# Designing a minibinder for long-chain-fatty-acid--CoA ligase

The target is a long-chain-fatty-acid--CoA ligase from Pseudomonadota.

Target sequence: MRLFGNRRYCRDGRKGRLKLVDRKKDLVVVSGFNVYPNEIEEFIAHHEKVMEVACIGVPDEKTGEALKVFVVRKDPSLTKEELTAFCRTGLTAYKVPKDIEFRDELPKSNVGKILRRELRQSAGK

Starting minibinder, 65 residues: GPMKPLDLTLKQLKRMRKYVPERYRKEFDPELEWMEENNPNGYADAGMVKFIKDKGLEHLIAKVQ

Co-folded model of the target and the binder:
Amino acid sequence: MRLFGNRRYCRDGRKGRLKLVDRKKDLVVVSGFNVYPNEIEEFIAHHEKVMEVACIGVPDEKTGEALKVFVVRKDPSLTKEELTAFCRTGLTAYKVPKDIEFRDELPKSNVGKILRRELRQSAGK
Amino acid sequence: GPMKPLDLTLKQLKRMRKYVPERYRKEFDPELEWMEENNPNGYADAGMVKFIKDKGLEHLIAKVQ
């Protein structure tokens, strides 16, 4: 089941904390499991070779939706295989990104917020 | 740090499935599929080990070894 809405979830309370809060409309449903992109982004951001990350859902014939991440690397030696292995140290199978795209930058708003909508448009979603 | 490994092969994990409580099988099957696609000839990877430990399923290991 896919959840939609304009509400934002605040996992740890008030504005000013390090928490990224997903809206219901950003929910990705992978094989029937609810995945919030912020959880994926927060985990991947801990990798020492990652500068920035954004996670979106894309259509997938097998799973309904699948996770795609866009990664700006601190260290260009980071491979998709290395990042996938890192994800497996702490994310269950359906939360591991199916697709990883490395980029030099991510689209941002005037206040520096990464714009997932623009990433979805470039990925055909 | 990383979870300590468990010496469970894919074949053993597939046998474990019938003992996994029904409420966890929906989540267990993707972990098996991950191993089939990415590590079919090895032992349970970090993600599978984490699943087994997080769900309290270590007691099932003896049933398949």
């Amino acid at each position: 089941m896919r959840l939609f809405g304009n509400r934002r979830y605040c996992r740890d309370g008030r504005k000013g904390r390090l928490k990224l809060v997903d809206r219901k409309k950003d929910l990705v449903v992978v094989s029937g499991f609810n995945v919030y992109p912020n959880e994926i982004e927060e985990f991947i951001a801990h990798h020492e070779k990652v500068m920035e990350v954004a996670c979106i859902g894309v259509p997938d014939e097998k799973t309904g939706e699948a996770l795609k991440v866009f990664v700006v690397r601190k260290d260009p030696s980071l491979t998709k295989e290395e990042l996938t292995a890192f994800c497996r140290t702490g994310l269950t199978a359906y939360k591991v990104p199916k697709d990883i795209e490395f980029r030099d930058e991510l689209p941002k708003s005037n206040v520096g917020k990464i714009l997932r909508r623009e990433l979805r448009q470039s990925a055909g979603k | 740090g990383p979870m300590k490994p468990l010496d469970l092969t894919l074949k053993q994990l597939k046998r474990m499935r019938k003992y996994v409580p029904e409420r966890y099988r929906k989540e267990f099957d993707p972990e098996l599929e991950w191993m089939e696609e990415n590590n079919p000839n090895g032992y349970a990877d970090a993600g599978m080990v984490k699943f087994i430990k997080d769900k309290g399923l270590e007691h099932l290991i003896a049933k398949v070894q």

All structures and binding outcomes here are computer predictions, not measurements.

## Round 1: W34Y

What happens when W34, in the binder's second helix, becomes a smaller aromatic residue?

With W34Y, predicted affinity is about the same. The model cannot place either version reliably on the target, so there are no contacts to compare and little to learn about ring size. The starting sequence remains the working design.

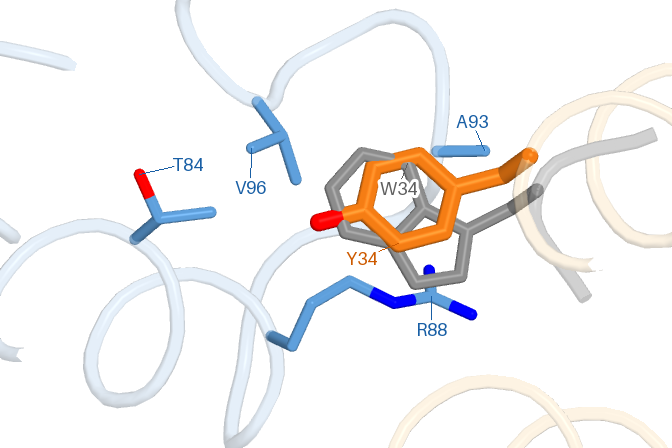
W34Y is shown with target T84, R88, A93 and V96, with the old side chain gray, the new one orange and target residues blue. Dashes in these pictures mark polar contacts in a single prediction; the text goes by what most predictions agree on, which may be fewer bonds.

## Round 2: E37D

Does shortening the acidic side chain at binder position 37 matter?

E37D leaves the modelled interaction essentially unchanged. This second-helix swap keeps the negative charge and removes a methylene group. The binder's placement is uncertain before and after, and the working design keeps E37.

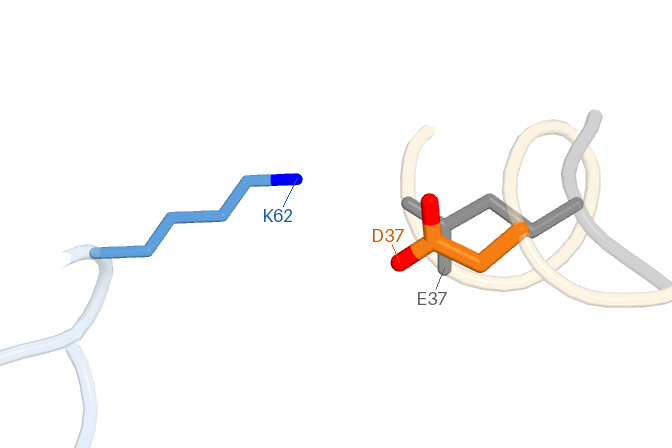
E37D is shown beside target K62.

## Round 3: G47N

How does the binder fare with asparagine in place of G47, in its third helix?

G47N is predicted to diminish binding and is dropped. A side chain may be hard to accommodate where glycine has none, but neither version docks convincingly, so no contact confirms this.

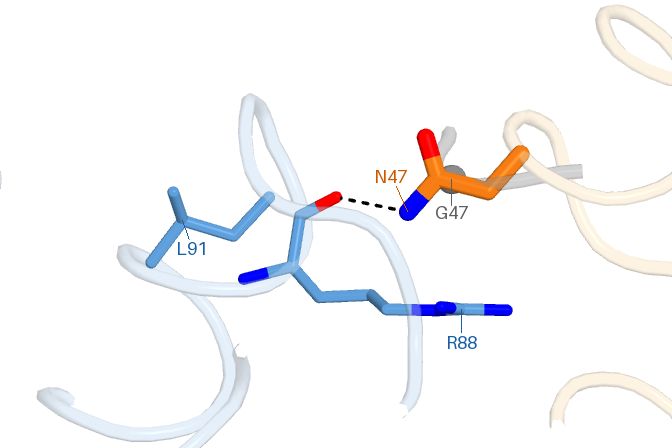
G47N appears with target R88 and L91.

## Round 4: P30V

What follows from exchanging P30, in the binder's second helix, for valine?

The modelled interaction gets stronger with P30V. The previously uncertain binder now takes a defined position, with V30 resting against target A93 and Y94. Valine's branched, nonpolar side chain plausibly suits that methyl group and aromatic ring. It also restores the backbone NH that proline lacks, which may steady the helix. P30V enters the working design.

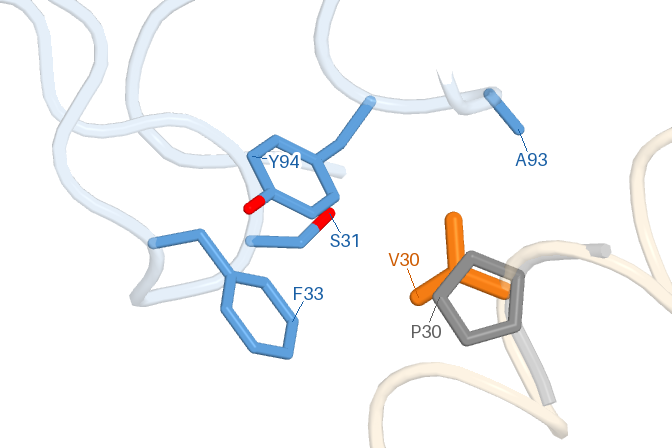
P30V is shown with target S31, F33, A93 and Y94.

## Round 5: P2K

What does lysine do in place of P2, in the binder's opening loop?

P2K makes no appreciable difference to predicted affinity. Neither residue keeps a lasting contact with the target, so the added charge and flexibility probably have little to act on. P2 stays.

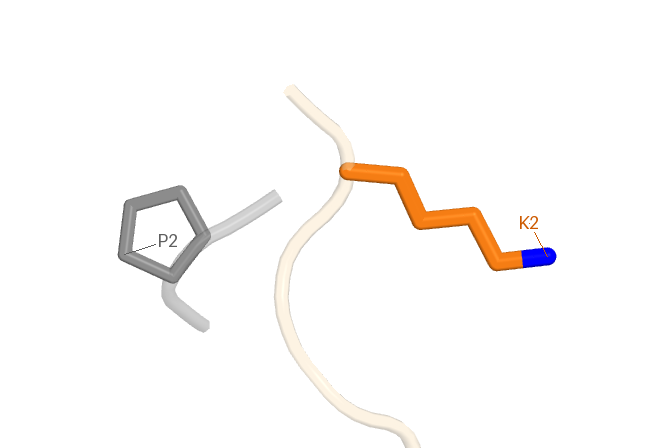
P2K is shown with the old binder laid onto the new pose and no target residue close enough to draw.

## Round 6: A46Y

How does a tyrosine at position 46, in the binder's third helix, compare with alanine?

A46Y is expected to reduce affinity. Like alanine, the much larger tyrosine only grazes target R88. Binder D45 newly settles against R88, but that gain brings no net benefit. The contacts do not explain the decline, though the ring's bulk may be awkward here. The working design retains A46.

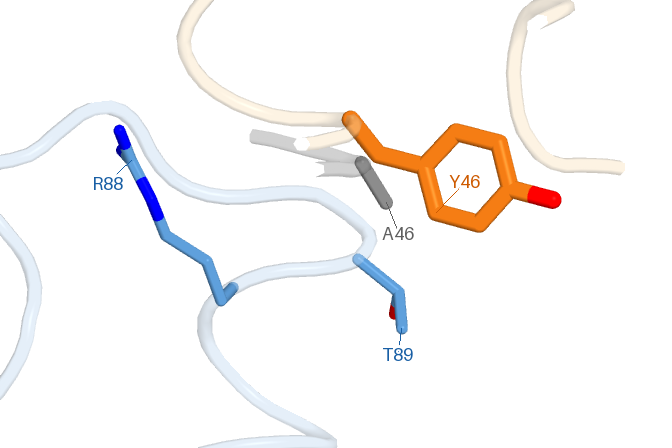
A46Y appears beside target R88 and T89.

## Round 7: I52L

Does it matter whether binder position 52, in the third helix, holds isoleucine or leucine?

Predicted affinity is higher with I52L. Neither residue consistently meets the target, so contacts offer no explanation. Leucine generally favors helices more than isoleucine does, and it may help the binder hold its shape. I52L joins P30V in the working design.

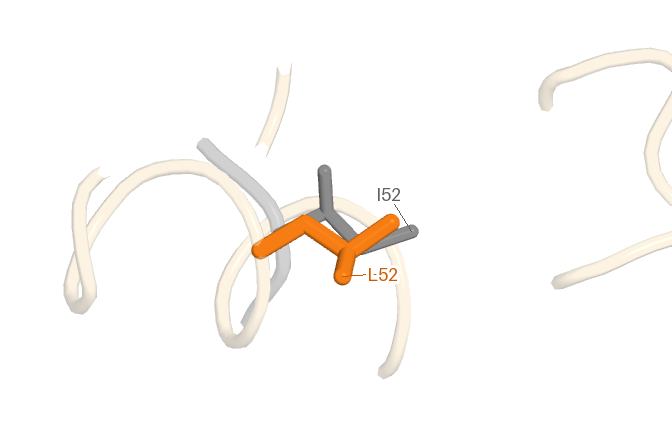
I52L is shown with no target residue near enough to draw.

## Round 8: K50E

What comes of reversing the charge at K50, in the binder's third helix?

K50E makes the modelled interaction much weaker. Lysine lies against G90 in a target loop, whereas glutamate finds no regular partner. The shorter side chain may fail to reach the loop, or its negative charge may be unwelcome, and this swap cannot separate the two. K50 is kept.

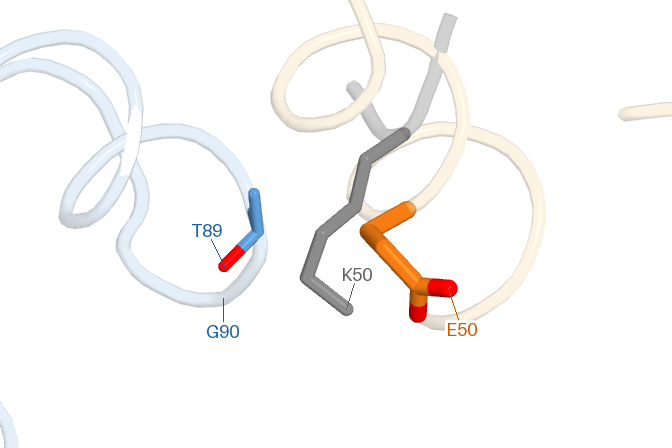
K50E is shown with target T89 and G90.

## Round 9: G47W

How does the binder respond when G47 becomes tryptophan?

G47W is predicted to diminish binding sharply. In the working design, the backbone of G47 hydrogen-bonds to the backbone of target R88, while the variant has no reliable docking position. Such a bond requires the two chains to come close, and a bulky indole probably holds them apart. Crowding would also fit the earlier asparagine result. Glycine stays.

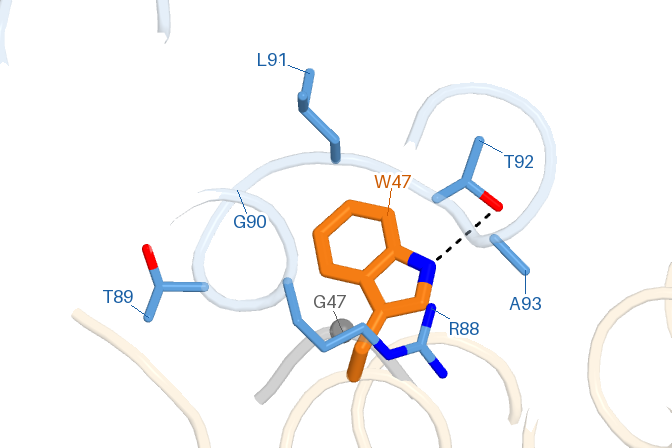
G47W appears with target R88, T89, G90, L91, T92 and A93.

## Round 10: E31R

What is the effect of arginine in place of E31, in the binder's second helix?

Predicted affinity is far lower with E31R. Glutamate forms a salt bridge with target R88, hydrogen-bonds to the backbone of target A93 and nestles against that alanine. After the swap, the model no longer settles on a binding arrangement. A likely cause is that attraction to R88 turns into repulsion between positive charges. The swap is discarded.

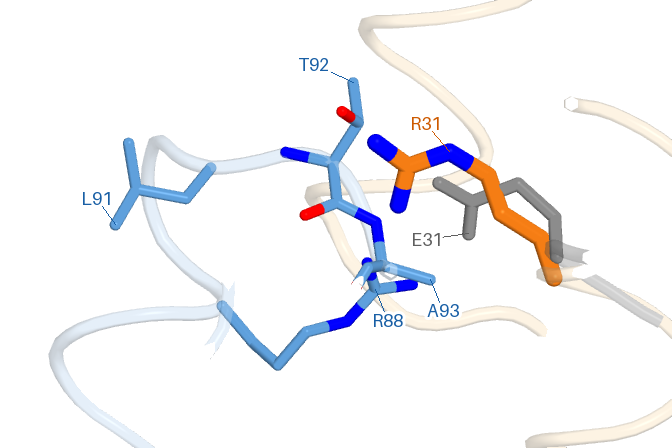
E31R is shown with the variant laid onto the earlier design's pose, alongside target R88, L91, T92 and A93.

## Round 11: E31Q

What if binder E31 becomes glutamine, similar in shape but neutral?

The modelled interaction gets weaker with E31Q. Glutamine still sits against target A93 and forms hydrogen bonds with target R88 and T92. However, the salt bridge and the bond to the A93 backbone are gone. Since size hardly changes, the negative charge seems to supply something that neutral hydrogen bonding cannot replace. E31 remains.

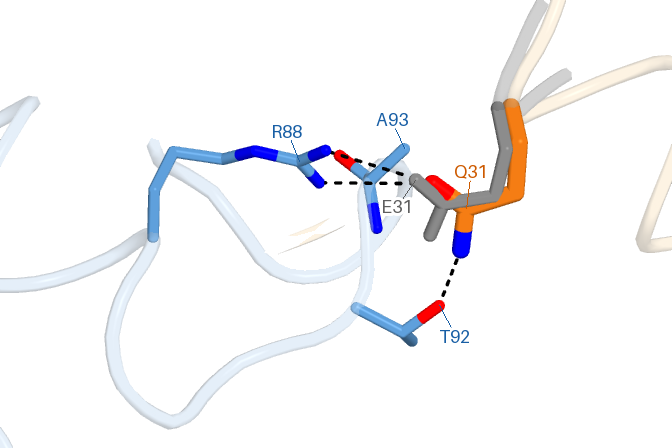
E31Q is shown with target R88, T92 and A93.

## Round 12: E31Y

How does tyrosine perform at binder position 31?

E31Y is expected to reduce affinity greatly. Glutamate's links to target R88 and A93 give way to a complex the model cannot define with confidence. Tyrosine can hydrogen-bond, but it lacks the charge, and its rigid ring may not fit the space. The working design is unchanged.

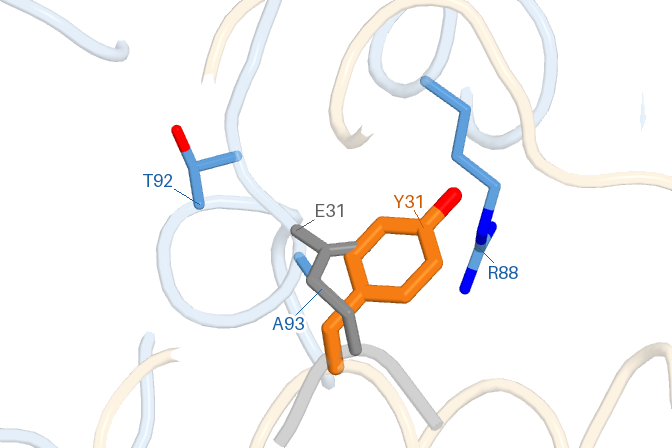
E31Y appears beside target R88, T92 and A93.

## Round 13: G47F

What does phenylalanine do in place of binder G47?

With G47F, the modelled interaction gets far weaker. Glycine's backbone hydrogen bond to target R88 disappears along with any dependable placement of the binder. Asparagine, tryptophan and phenylalanine all lower predicted affinity here, which suggests little room for a side chain, whether polar or aromatic. G47 is retained.

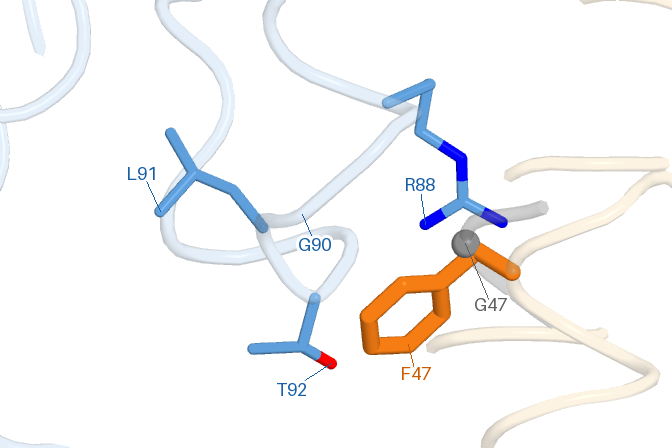
G47F is shown with target R88, G90, L91 and T92.

## Round 14: Y43K

What happens when Y43, in the loop before the binder's third helix, becomes lysine?

Y43K is predicted to boost binding. Neither side chain has a persistent partner on the target, so the contacts leave the gain unexplained. A flexible, charged residue may suit this loop better than an aromatic one. The working design now carries P30V, I52L and Y43K.

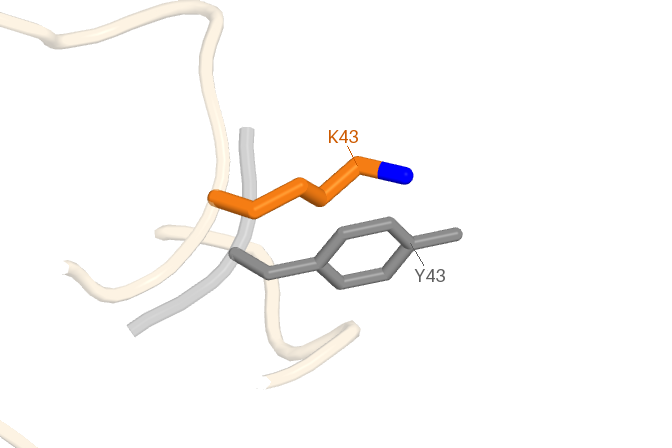
Y43K is shown with no target residue within drawing range.

## Round 15: A46P

How does proline compare with alanine at binder position 46?

A46P is expected to enhance affinity. Both residues only brush target R88 and T89, so no new contact accounts for the result. Position 46 lies at the start of the third helix, where proline is often well tolerated. Its compact, rigid ring may help set the neighboring binder residues D45 and G47 in place, without the bulk of the tyrosine tried earlier. A46P is carried forward.

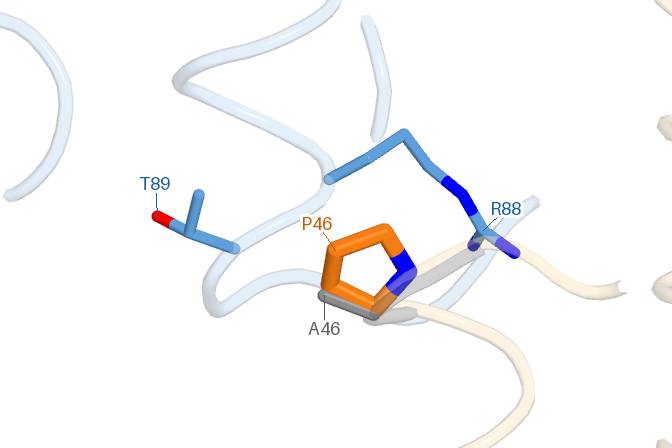
A46P appears with target R88 and T89.

## Round 16: M48R

What results from replacing M48, in the binder's third helix, with arginine?

Predicted affinity is much lower after M48R. Methionine has only glancing contact with target R88, yet the variant loses its well-defined position on the target. Arginine may repel R88, or the binder may need the nonpolar methionine to support its own fold. M48 stays.

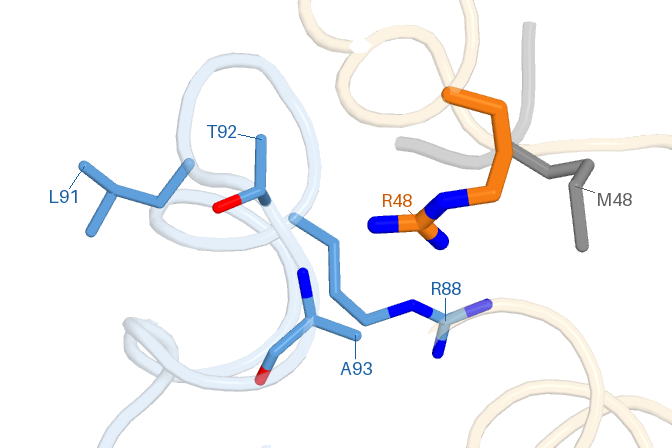
M48R is shown with target R88, L91, T92 and A93.

## Round 17: K26Q

Does exchanging K26, in the binder's second helix, for glutamine change anything?

The modelled interaction holds about level with K26Q. Both side chains lean on target F33, and glutamine adds a hydrogen bond to the backbone of target S31. The ring contact apparently needs no positive charge, and the new bond may do little more than replace one to water. The working design keeps K26.

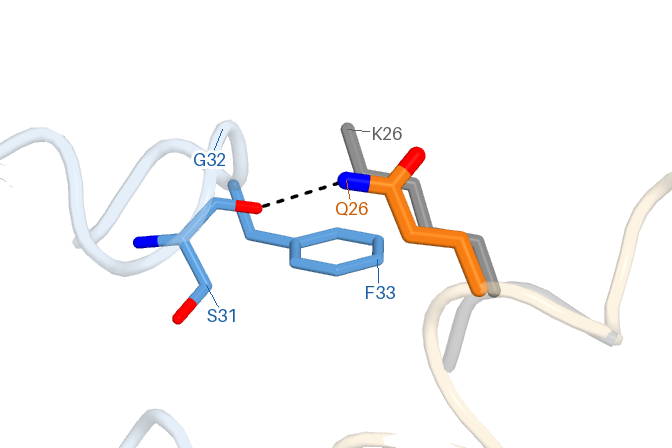
K26Q appears beside target S31, G32 and F33.

## Round 18: E31L

How does nonpolar leucine fare in place of binder E31?

E31L is predicted to diminish binding severely. In the current working design, glutamate pairs with the charge of target R88, hydrogen-bonds to target T92 and the A93 backbone, and lies against A93. With leucine, the binder's placement becomes uncertain. Its side chain can form neither salt bridges nor hydrogen bonds, which probably explains the loss. The swap is set aside.

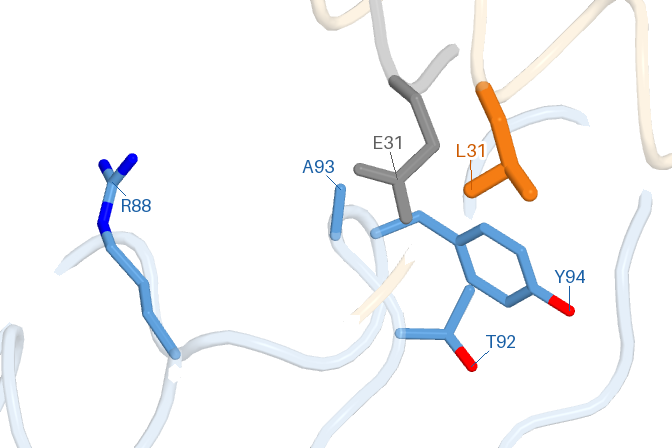
E31L is shown with target R88, T92, A93 and Y94.

## Round 19: E31Q

What does glutamine at position 31 do now that the binder also carries Y43K and A46P?

This time E31Q makes predicted affinity far lower. Glutamate's network with target R88, T92 and A93 is lost, and no trustworthy complex takes its place. In round 11 the same swap costs less and leaves the binder docked, so the size of the penalty appears to depend on the rest of the sequence. E31 is kept.

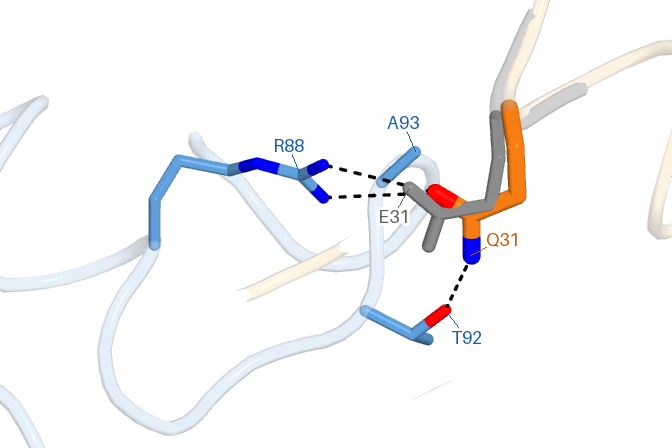
E31Q appears with target R88, T92 and A93.

## The final design

The best design overall combines P30V, Y43K, A46P and I52L, and its predicted affinity is far higher than that of the starting binder.

Final sequence: GPMKPLDLTLKQLKRMRKYVPERYRKEFDVELEWMEENNPNGKADPGMVKFLKDKGLEHLIAKVQ

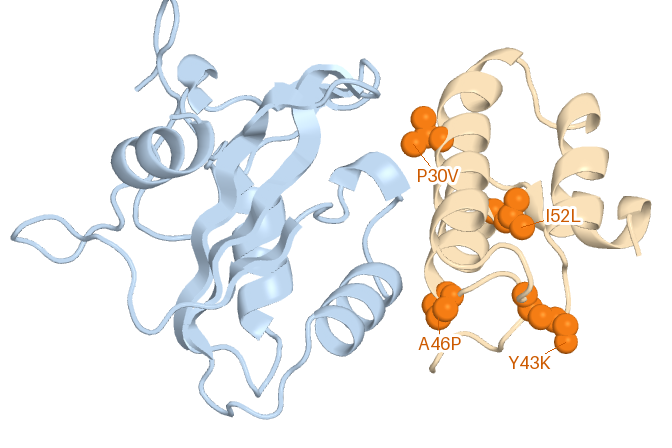
The whole final complex is shown with the target pale blue, the binder pale orange and the side chains that differ from the start as orange spheres.

## What this target wants from a binder

The predictions favor a binder that surrounds target R88. Binder E31 and D45 form salt bridges with it, G47 bonds to its backbone, and W34 lies against it as well as target T84 and A93. Position 31 is best served by glutamate, which also hydrogen-bonds to target T92 and the A93 backbone and outperforms every replacement tried. Position 47 favors glycine, probably because it permits a close approach.

Around this center, the predictions favor a small nonpolar valine over proline at binder position 30, against target Y94, and lysine over glutamate at position 50, against target G90. Binder position 26 meets target F33 and accepts lysine or glutamine. Binder E27 touches target F33 and Y94 and hydrogen-bonds to T92, while binder E33 and E37 form salt bridges with target K62. Support for acids at 27, 33, 37 and 45 and an aromatic ring at 34 comes from the modelled structure, since none is varied in a reliably docked binder.

K43, P46 and L52 in the binder each raise predicted affinity with little or no target contact, possibly by supporting the fold. The changes to avoid, according to the predictions, are removing the negative charge at 31, adding bulk at 47, and placing tyrosine at 46, arginine at 48 or glutamate at 50.